Designing a minibinder against the esterase YqiA

The site considered here, on the esterase YqiA from Orbaceae, posed a problem of mixed chemistry. Nonpolar side chains lay among acidic ones, and loops exposed backbone groups capable of hydrogen bonding. A binder had to cover the oily patches without stripping water from polar groups and leaving them unpartnered.

Target sequence: MPTLLYLHGFDSSPGAKKAELLKTWIAENRPDIELLIPQLPFYPEQVAHFLEELMFDRIGEEIGIIGASLGGFYATWLSQCFMLPAVVINPLVHPAEYLIEYLDKPYQSRQGEVVILTHQHLDDFQVLQLPRIEAPDLIWLLAQTGDEVLPYQQAVEYYALCRQTIESGGNHSFAGFENYIPEVINFLGL

Starting binder, 66 residues: MRKRTLRQEVLYARFRFLYYRRFVRRSDGRRRGNFDPEERRAMRERLRDYERDYRRLLAEAEAADA

Co-folded model of the target and the binder:
Amino acid sequence: MPTLLYLHGFDSSPGAKKAELLKTWIAENRPDIELLIPQLPFYPEQVAHFLEELMFDRIGEEIGIIGASLGGFYATWLSQCFMLPAVVINPLVHPAEYLIEYLDKPYQSRQGEVVILTHQHLDDFQVLQLPRIEAPDLIWLLAQTGDEVLPYQQAVEYYALCRQTIESGGNHSFAGFENYIPEVINFLGL
Amino acid sequence: MRKRTLRQEVLYARFRFLYYRRFVRRSDGRRRGNFDPEERRAMRERLRDYERDYRRLLAEAEAADA
Repeated sequence: MPTLLYLHGFDSSPGAKKAELLKTWIAENRPDIELLIPQLPFYPEQVAHFLEELMFDRIGEEIGIIGASLGGFYATWLSQCFMLPAVVINPLVHPAEYLIEYLDKPYQSRQGEVVILTHQHLDDFQVLQLPRIEAPDLIWLLAQTGDEVLPYQQAVEYYALCRQTIESGGNHSFAGFENYIPEVINFLGL
Repeated sequence: MRKRTLRQEVLYARFRFLYYRRFVRRSDGRRRGNFDPEERRAMRERLRDYERDYRRLLAEAEAADA
């Protein structure tokens, strides 16, 4: 059974919109695809462990990955760990550097838990950070130059050897994502 | 991250080899993101490397179990 894994970002709001677009498209066009939209743990080592267990539980399945923002960071890591195809959308490339402003501040998670990002968690992001993309043929970067949250140039540089689609304008949520879904499914081999 | 056991290394290498092989086979030809000849050469070289790594680790694990 073909499986599509969607990895949401730090703030679930923008990921919820793209996740709903995917749900609708799959229900209408490819109901044979199993769409997984897991609630990711808050802390990066817990996310890595969760994703590894998920992959081993699904060994032999045909798996493709989509990741947005922070989920793009995890999608890249997972892609290169297991040699799975991935599409990353307005990805956060250097999470330890970007998330430093949240350091030691209480954050109320979507589930109502209060969580705190610590220096150890930023170090854990650095451990997961791939210094380069080993198999760039597996990854397709989608980015919009109008991204008001993340500088798209960091993604262009980090994914330099990967397939890239860089649209002029747009925003962090990737306006018009629905127009790419058929080509994304095809790239992922689903 | 933590060091893997030999059995975990075999499983990891098997995953990488088989999934990369699937990707390369399905990207062959005209349907998935046409790769130029140099890219295709690099892809075949990586696939051979992953197969070699898997076979080496599997042999090491079998010898350790003997």

All structures and outcomes described here came from computation, and none was checked by experiment.

In the starting model, the binder's first helix ran from target Phe56, past the stretch from Gln80 to Pro85, to target Asp137 and Leu138. The following loop reached target Asn186 and Phe187, and the second helix lay against target Glu134, Ala135 and Asp137. This design served as the initial running best.

Variant 1. In F15W+M43N, both changes fell on the binder's helices. Phe15, in the first, had packed against target Met55, Phe56, Ile59 and Phe82, while Met43, in the second, had rested on target Asp137. The variant was predicted to bind far worse, and the starting design was retained. No reliable complex emerged, so there were no new contacts to inspect. Tryptophan may have been too bulky, or asparagine a poor substitute for methionine's flexible nonpolar chain, but the pair did not separate these possibilities.

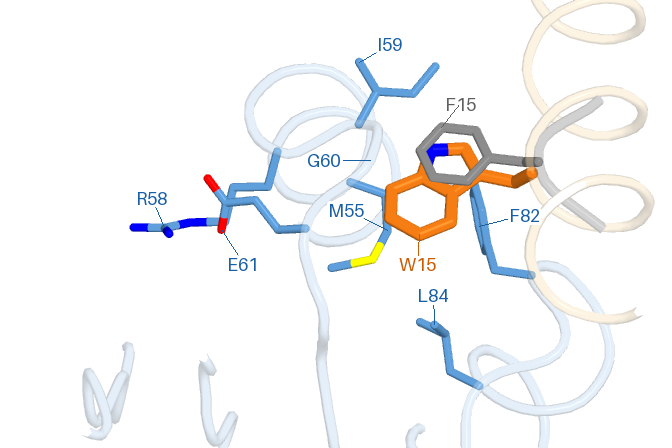
F15W near target Met55, Ile59 and Phe82, with the old side chain in gray, the new one in orange and target residues in blue. Only one of the repeated predictions is pictured each time, with dashes for its possible hydrogen bonds; the text goes by what most predictions agree on, which may be fewer bonds.

Variant 2. The change N34Q lengthened a side chain in the binder's connecting loop, where Asn34 had made no consistent contact with the target. Computed binding went up, and this became the running best. Gln34 grazed target Arg163, Asn186 and Phe187, and binder Arg31 gained a hydrogen bond to the backbone of target Phe187. The extra methylene may have helped the loop settle against the target, although such light contacts explained the gain only weakly.

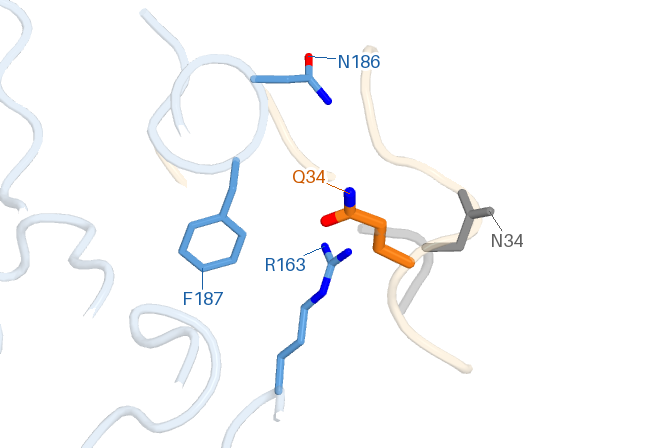
N34Q with target Arg163, Asn186 and Phe187.

Variant 3. Next came Y20V+R31K. Binder Tyr20, in the first helix, had packed against target Met83, Asp137 and Leu138 and hydrogen-bonded to Asp137; binder Arg31 had bonded to the backbone of target Phe187. The pair was computed to be highly unfavorable and was discarded. Neither new residue kept a steady contact, the binder shifted, and its Arg16 lost a salt bridge to target Glu134. Valine has neither tyrosine's reach nor its hydroxyl, making it the likelier cause, though it was not tested alone.

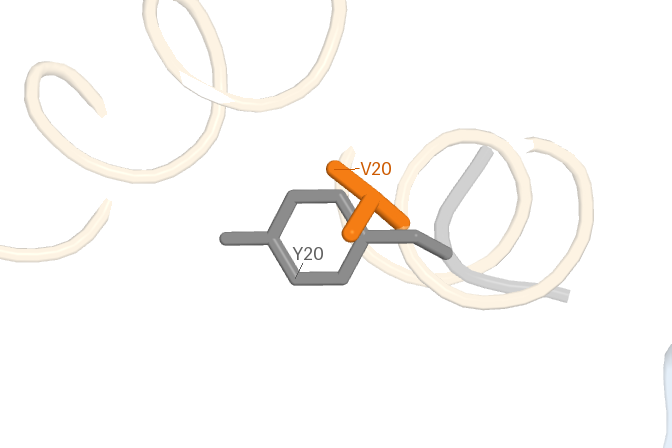
Y20V, with the old binder laid onto the new pose and no target residue near enough to draw.

Variant 4. The combination F15P+R31F replaced the binder's Phe15, which lay among target Met55, Phe56, Ile59, Phe82 and Leu84, and its Arg31, the partner of the target's Phe187 backbone. It scored far below the running best in the model. Pro15 touched only target Phe82, Phe31 found no stable partner, and the binder moved, pulling its Arg16 off target Cys81 and Phe82. Proline lacks the backbone NH that a helix needs for hydrogen bonding, so it may have distorted the main binding helix.

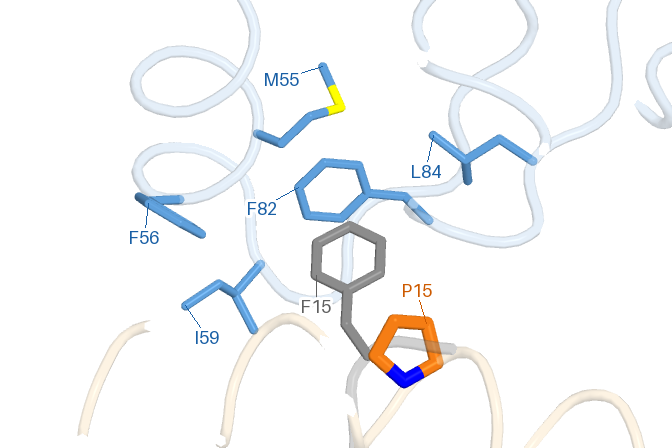
F15P with target Met55, Phe56, Ile59, Phe82 and Leu84.

Variant 5. With Q34R, a positive charge replaced the binder's loop glutamine, which had brushed target Arg163, Asn186 and Phe187. The change was predicted to be harmless but no improvement, so Gln34 stayed. Arg34 made only a glancing contact with target Asn186, and binder Met1 picked up target Asp124. This peripheral position apparently did not require an amide.

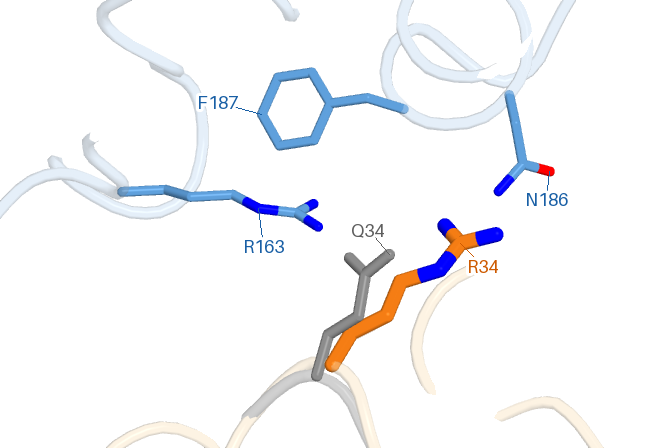
Q34R with target Arg163, Asn186 and Phe187.

Variant 6. The single change M43Y put an aromatic ring in the binder's second helix, where methionine had packed against target Asp137. Computed binding fell sharply, and the change was rejected. The model gave no dependable placement for the binder. A rigid ring may not have fitted where binder Tyr20, Phe23, Phe35 and Arg46 also converged on that aspartate. The result showed that position 43 was sensitive, and so it could have accounted for variant 1 as well.

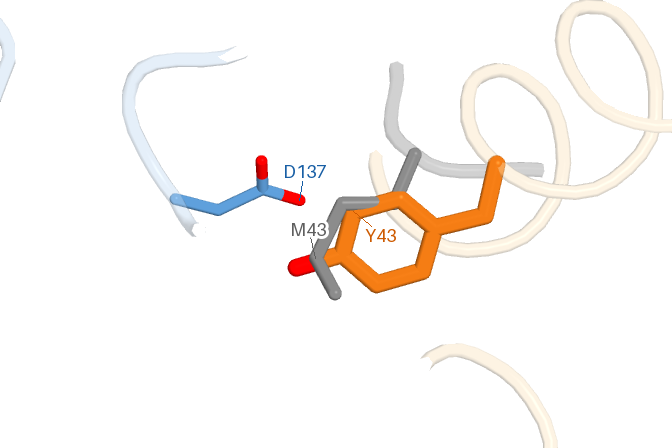
M43Y beside target Asp137.

Variant 7. R16L altered the middle of the binder's first helix. Arg16 had hydrogen-bonded to the backbone of target Gln80 and Cys81, packed against Cys81, Phe82 and Met83, and formed a salt bridge with target Glu134. The variant was predicted to bind much worse and was dropped. It yielded no trustworthy complex. Leucine could imitate arginine's nonpolar stem but not its charged, hydrogen-donating tip, which suggested that those polar interactions anchored the helix.

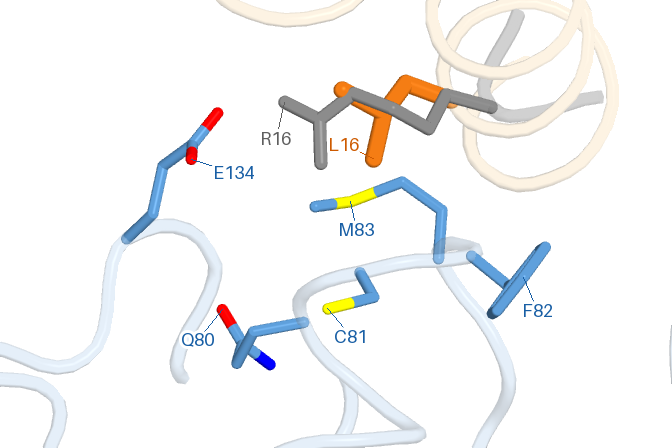
R16L laid onto the earlier design's pose, with target Gln80, Cys81, Phe82, Met83 and Glu134.

Variant 8. Y19N+R31G made two binder side chains smaller. Tyr19, in the first helix, had bonded to the backbone of target Gly60 and Glu61 and packed against Glu61 and Leu84, while Arg31 had bonded to the backbone of target Phe187. The pair was predicted to be helpful, and both changes entered the running best. Asn19 hydrogen-bonded to the backbone of target Phe82 and packed against Met83 and Leu84; Gly31 had no steady contact. The short amide plausibly suited this stretch of backbone, though glycine's flexibility may also have helped the loop. Arg31 was evidently dispensable, which pointed further toward Val20 and Pro15 as the problems in variants 3 and 4.

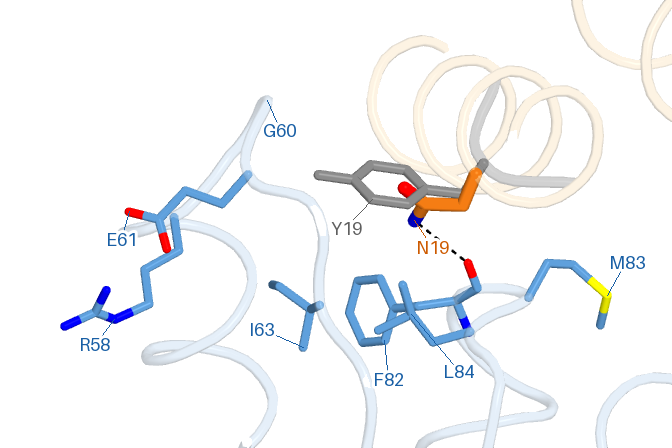
Y19N with target Gly60, Glu61, Phe82, Met83 and Leu84.

Variant 9. In F23M, a flexible chain replaced a ring in the binder's first helix that had covered target Pro85, Asp137, Leu138 and Phe187. Computed binding went down, and Phe23 was kept. Met23 reached only target Leu138, and binder Arg26 lost its salt bridge with target Glu62. Nonpolar character alone seemed insufficient here, probably because a broad ring was needed to span these residues.

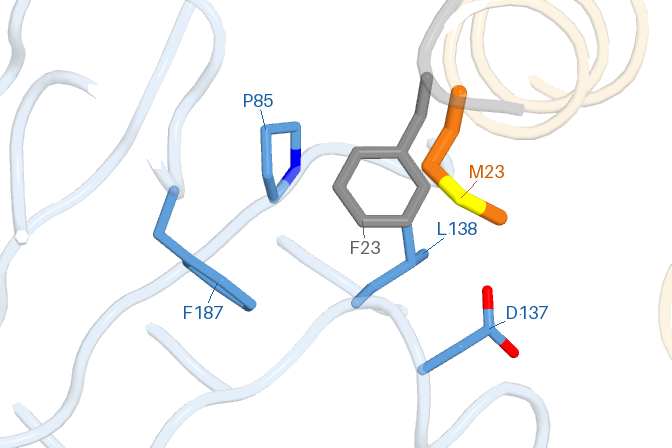
F23M with target Pro85, Asp137, Leu138 and Phe187.

Variant 10. Both changes in N19D+R26H lay in the binder's first helix. Asn19 had bonded to the backbone of target Phe82 and packed against Met83 and Leu84; Arg26 had paired with target Glu62 and both touched and hydrogen-bonded to target Gly189. This variant scored far below the running best in the prediction and was set aside. No convincing bound arrangement was found. Aspartate cannot donate a hydrogen bond as asparagine can, and together the changes shifted the binder's charge toward negative beside an acidic surface. Either could have been responsible.

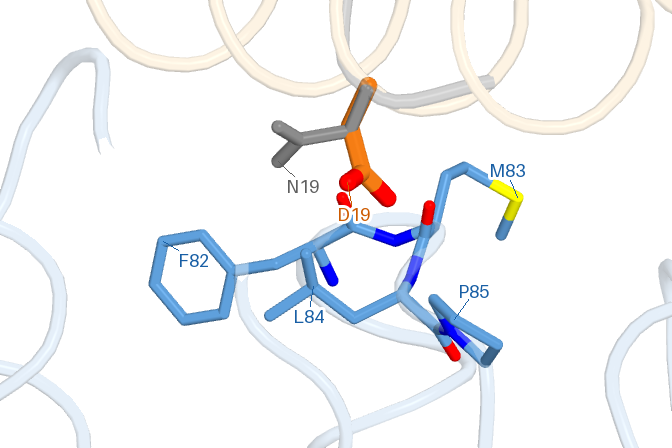
N19D laid onto the earlier design's pose, with target Phe82, Met83, Leu84 and Pro85.

Variant 11. R26M+R46I exchanged two binder arginines for nonpolar residues. Arg26 had engaged target Glu62 and Gly189, and Arg46, in the second helix, had packed against target Ala135 and formed a salt bridge with Asp137. The exchange was predicted to be very harmful and was not adopted. Met26 kept only the packing against target Gly189, and Ile46 had no steady contact. Leaving both target carboxylates without these partners was the likely cost, although the share of each was unknown.

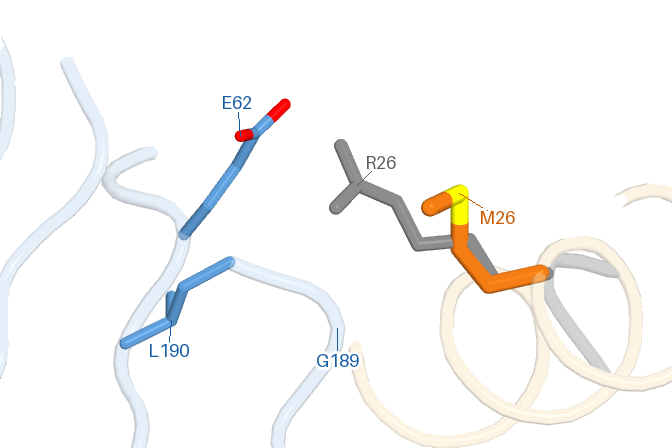
R26M with target Glu62, Gly189 and Leu190.

Variant 12. Y12V+F15E removed two aromatic rings from the binder's first helix. In the running best, Tyr12 had packed against target Phe82, and Phe15 against target Met55, Ile59 and Phe82. The variant was predicted to bind better and became the running best. Val12 touched target Phe56 as well as Phe82, while Glu15 lay along target Ile59 and hydrogen-bonded to the backbone of Gly60. Binder Arg2 and Gln8 gained contacts with target His49 and Phe56, respectively, although Arg26 lost its polar links to target Glu62 and Gly189. Less bulk may have let this end of the helix sit more snugly.

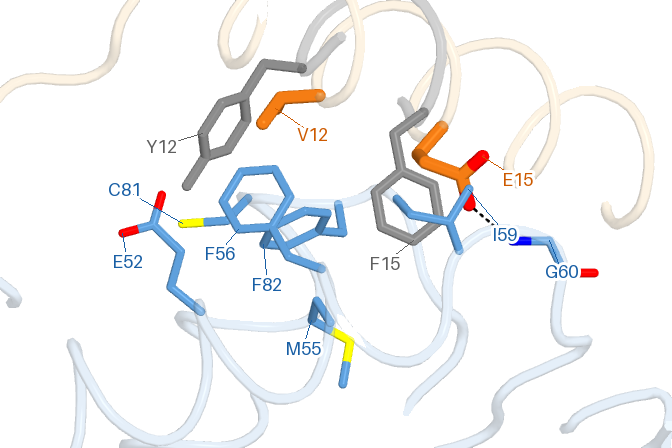
F15E and Y12V with target Glu52, Met55, Phe56, Ile59, Gly60 and Phe82.

Variant 13. G29A+D53E changed a loop glycine and a second-helix aspartate of the binder, neither of which had consistently touched the target. Computed binding was essentially unchanged, and the running best stood. The new side chains also stayed clear of the target, as suited mild changes outside the interface. Binder Arg26 regained its links to target Glu62 and Gly189 without evident benefit.

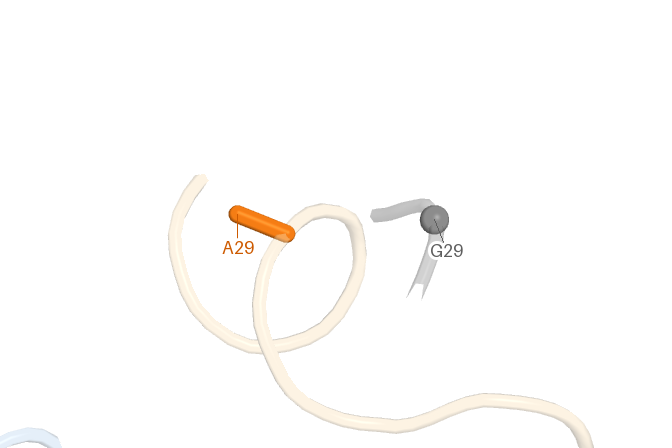
G29A, with the old binder laid onto the new pose and no target residue within drawing range.

Variant 14. T5N lay in the binder's N-terminal loop, where threonine had no regular partner on the target. The change was computed to be neutral and was not kept. Asn5 made no steady contact either. Binder Arg2, Arg4 and Leu11 lost contacts with target His49, Glu52 and Phe56, respectively, while Arg26 again recovered its polar links. These outlying interactions seemed to trade off at little cost.

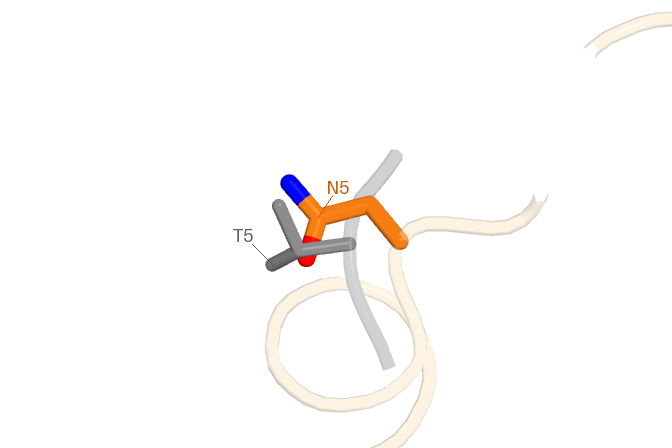
T5N, with no target residue close enough to be shown.

Variant 15. F35Y+D36S concerned the binder's connecting loop, where Phe35 had packed against target Asp137 and Asp36 had made no lasting contact. In the model it scored level with the running best, which remained in place. Tyr35 kept the packing and added a hydrogen bond to the backbone of target Asp137, while Ser36 stayed out of contact. The new bond may merely have replaced one to water.

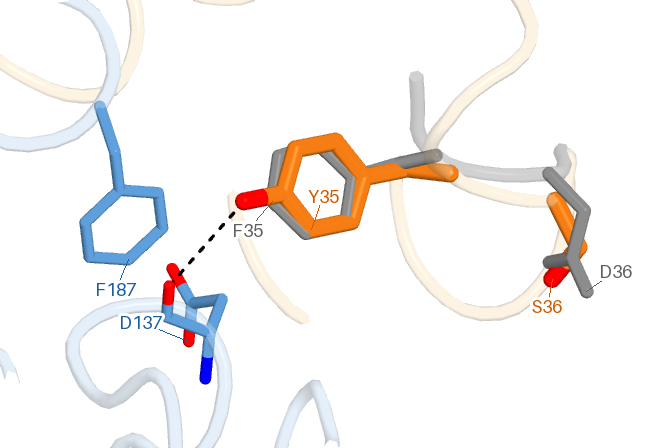
F35Y and D36S with target Asp137 and Phe187.

Variant 16. E15F+Y50L restored the original residue at binder position 15, where glutamate had contacted target Ile59 and Gly60. It also replaced Tyr50 of the second helix, which had packed against target Met83 and Glu134 and hydrogen-bonded to the latter. Predicted binding held steady, and neither change was retained. Phe15 again covered target Met55, Ile59 and Phe82, and Leu50 kept only Met83. Binder Arg16 lost its salt bridge to target Glu134, but Arg46 gained a bond to that residue's backbone, perhaps compensating. The result hinted that Val12 had mattered more than Glu15 in variant 12.

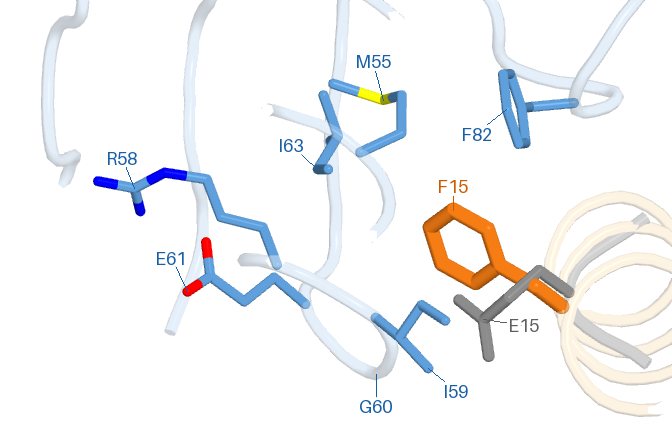
E15F with target Met55, Ile59, Gly60 and Phe82.

Variant 17. L11D+E15M moved an acidic group one turn along the binder's first helix. Leu11 had rested on target Phe56, and Glu15 on target Ile59 with a bond to the Gly60 backbone. The pair was predicted to be harmless, without displacing the running best. Asp11 touched target Phe56 and Ile59, and Met15 packed against those residues and Phe82. This patch seemed open enough to solvent to tolerate a charge at either position.

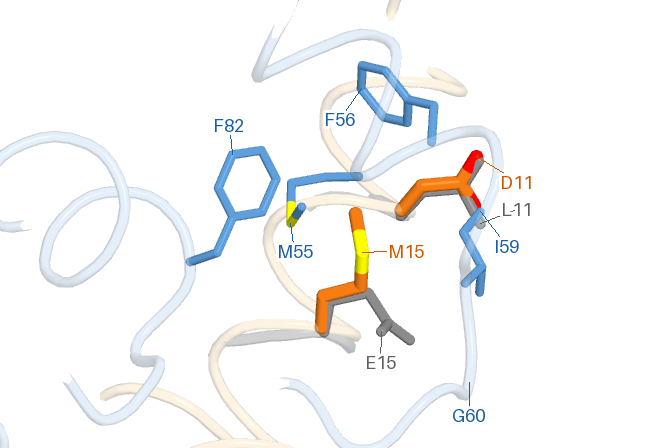
E15M and L11D with target Met55, Phe56, Ile59, Gly60 and Phe82.

Variant 18. R2H+E15D shortened two binder side chains. Arg2, in the N-terminal loop, had packed against and hydrogen-bonded to target His49, and Glu15 had contacted target Ile59 and Gly60. Computed binding hardly moved, so the running best was unchanged. His2 had no steady contact, whereas Asp15 preserved both the packing and the backbone hydrogen bond. The link to target His49 therefore appeared to contribute little.

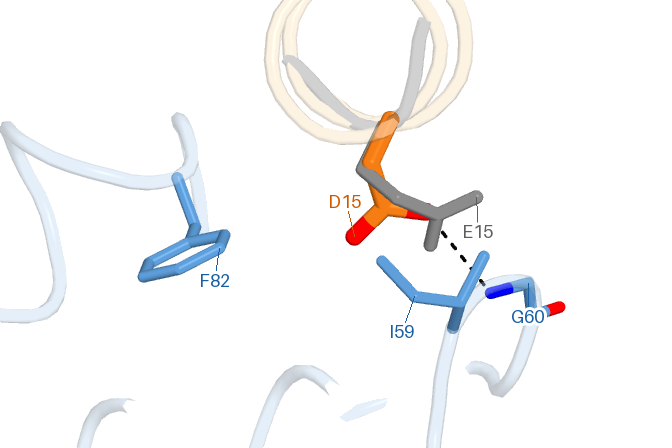
E15D with target Ile59, Gly60 and Phe82.

The best design overall was variant 12, carrying Y12V+F15E+Y19N+R31G+N34Q. It was predicted to bind far better than the starting design, and its interface was modelled with confidence.

Final binder: MRKRTLRQEVLVARERFLNYRRFVRRSDGRGRGQFDPEERRAMRERLRDYERDYRRLLAEAEAADA

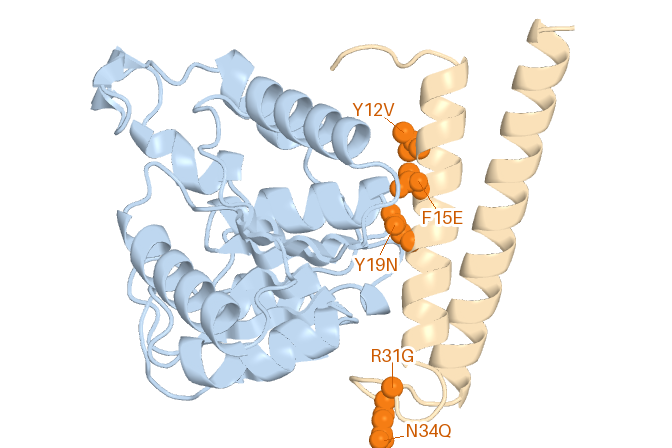
The whole final complex, with the target in pale blue, the binder in pale orange and side chains that differ from the start as orange spheres.

The predictions favored a binder anchored on the target's Gln80 to Pro85 stretch and around its Asp137. Single changes gave the clearest evidence, supporting arginine at binder position 16 for the target backbone and Glu134, a broad ring at 23 over target Pro85 and Leu138, and flexible methionine at 43 beside target Asp137. Glutamine at 34 also improved on asparagine in the model. Paired changes supported, less directly, tyrosine at 20, a neutral amide at 19 for the target's Phe82 backbone, compact valine at 12, and arginines at 26 and 46, with the salt bridge from 46 to target Asp137 the more persistent.

Binder position 15 accepted acidic or nonpolar side chains, and positions 2, 5, 11, 29, 35, 36, 50 and 53 tolerated the changes tried. The predictions argued against proline within the first helix, a bulky ring at 43, loss of the ring at 20 or 23, and removal of the hydrogen bond donors and positive charges that met the center of this acidic site.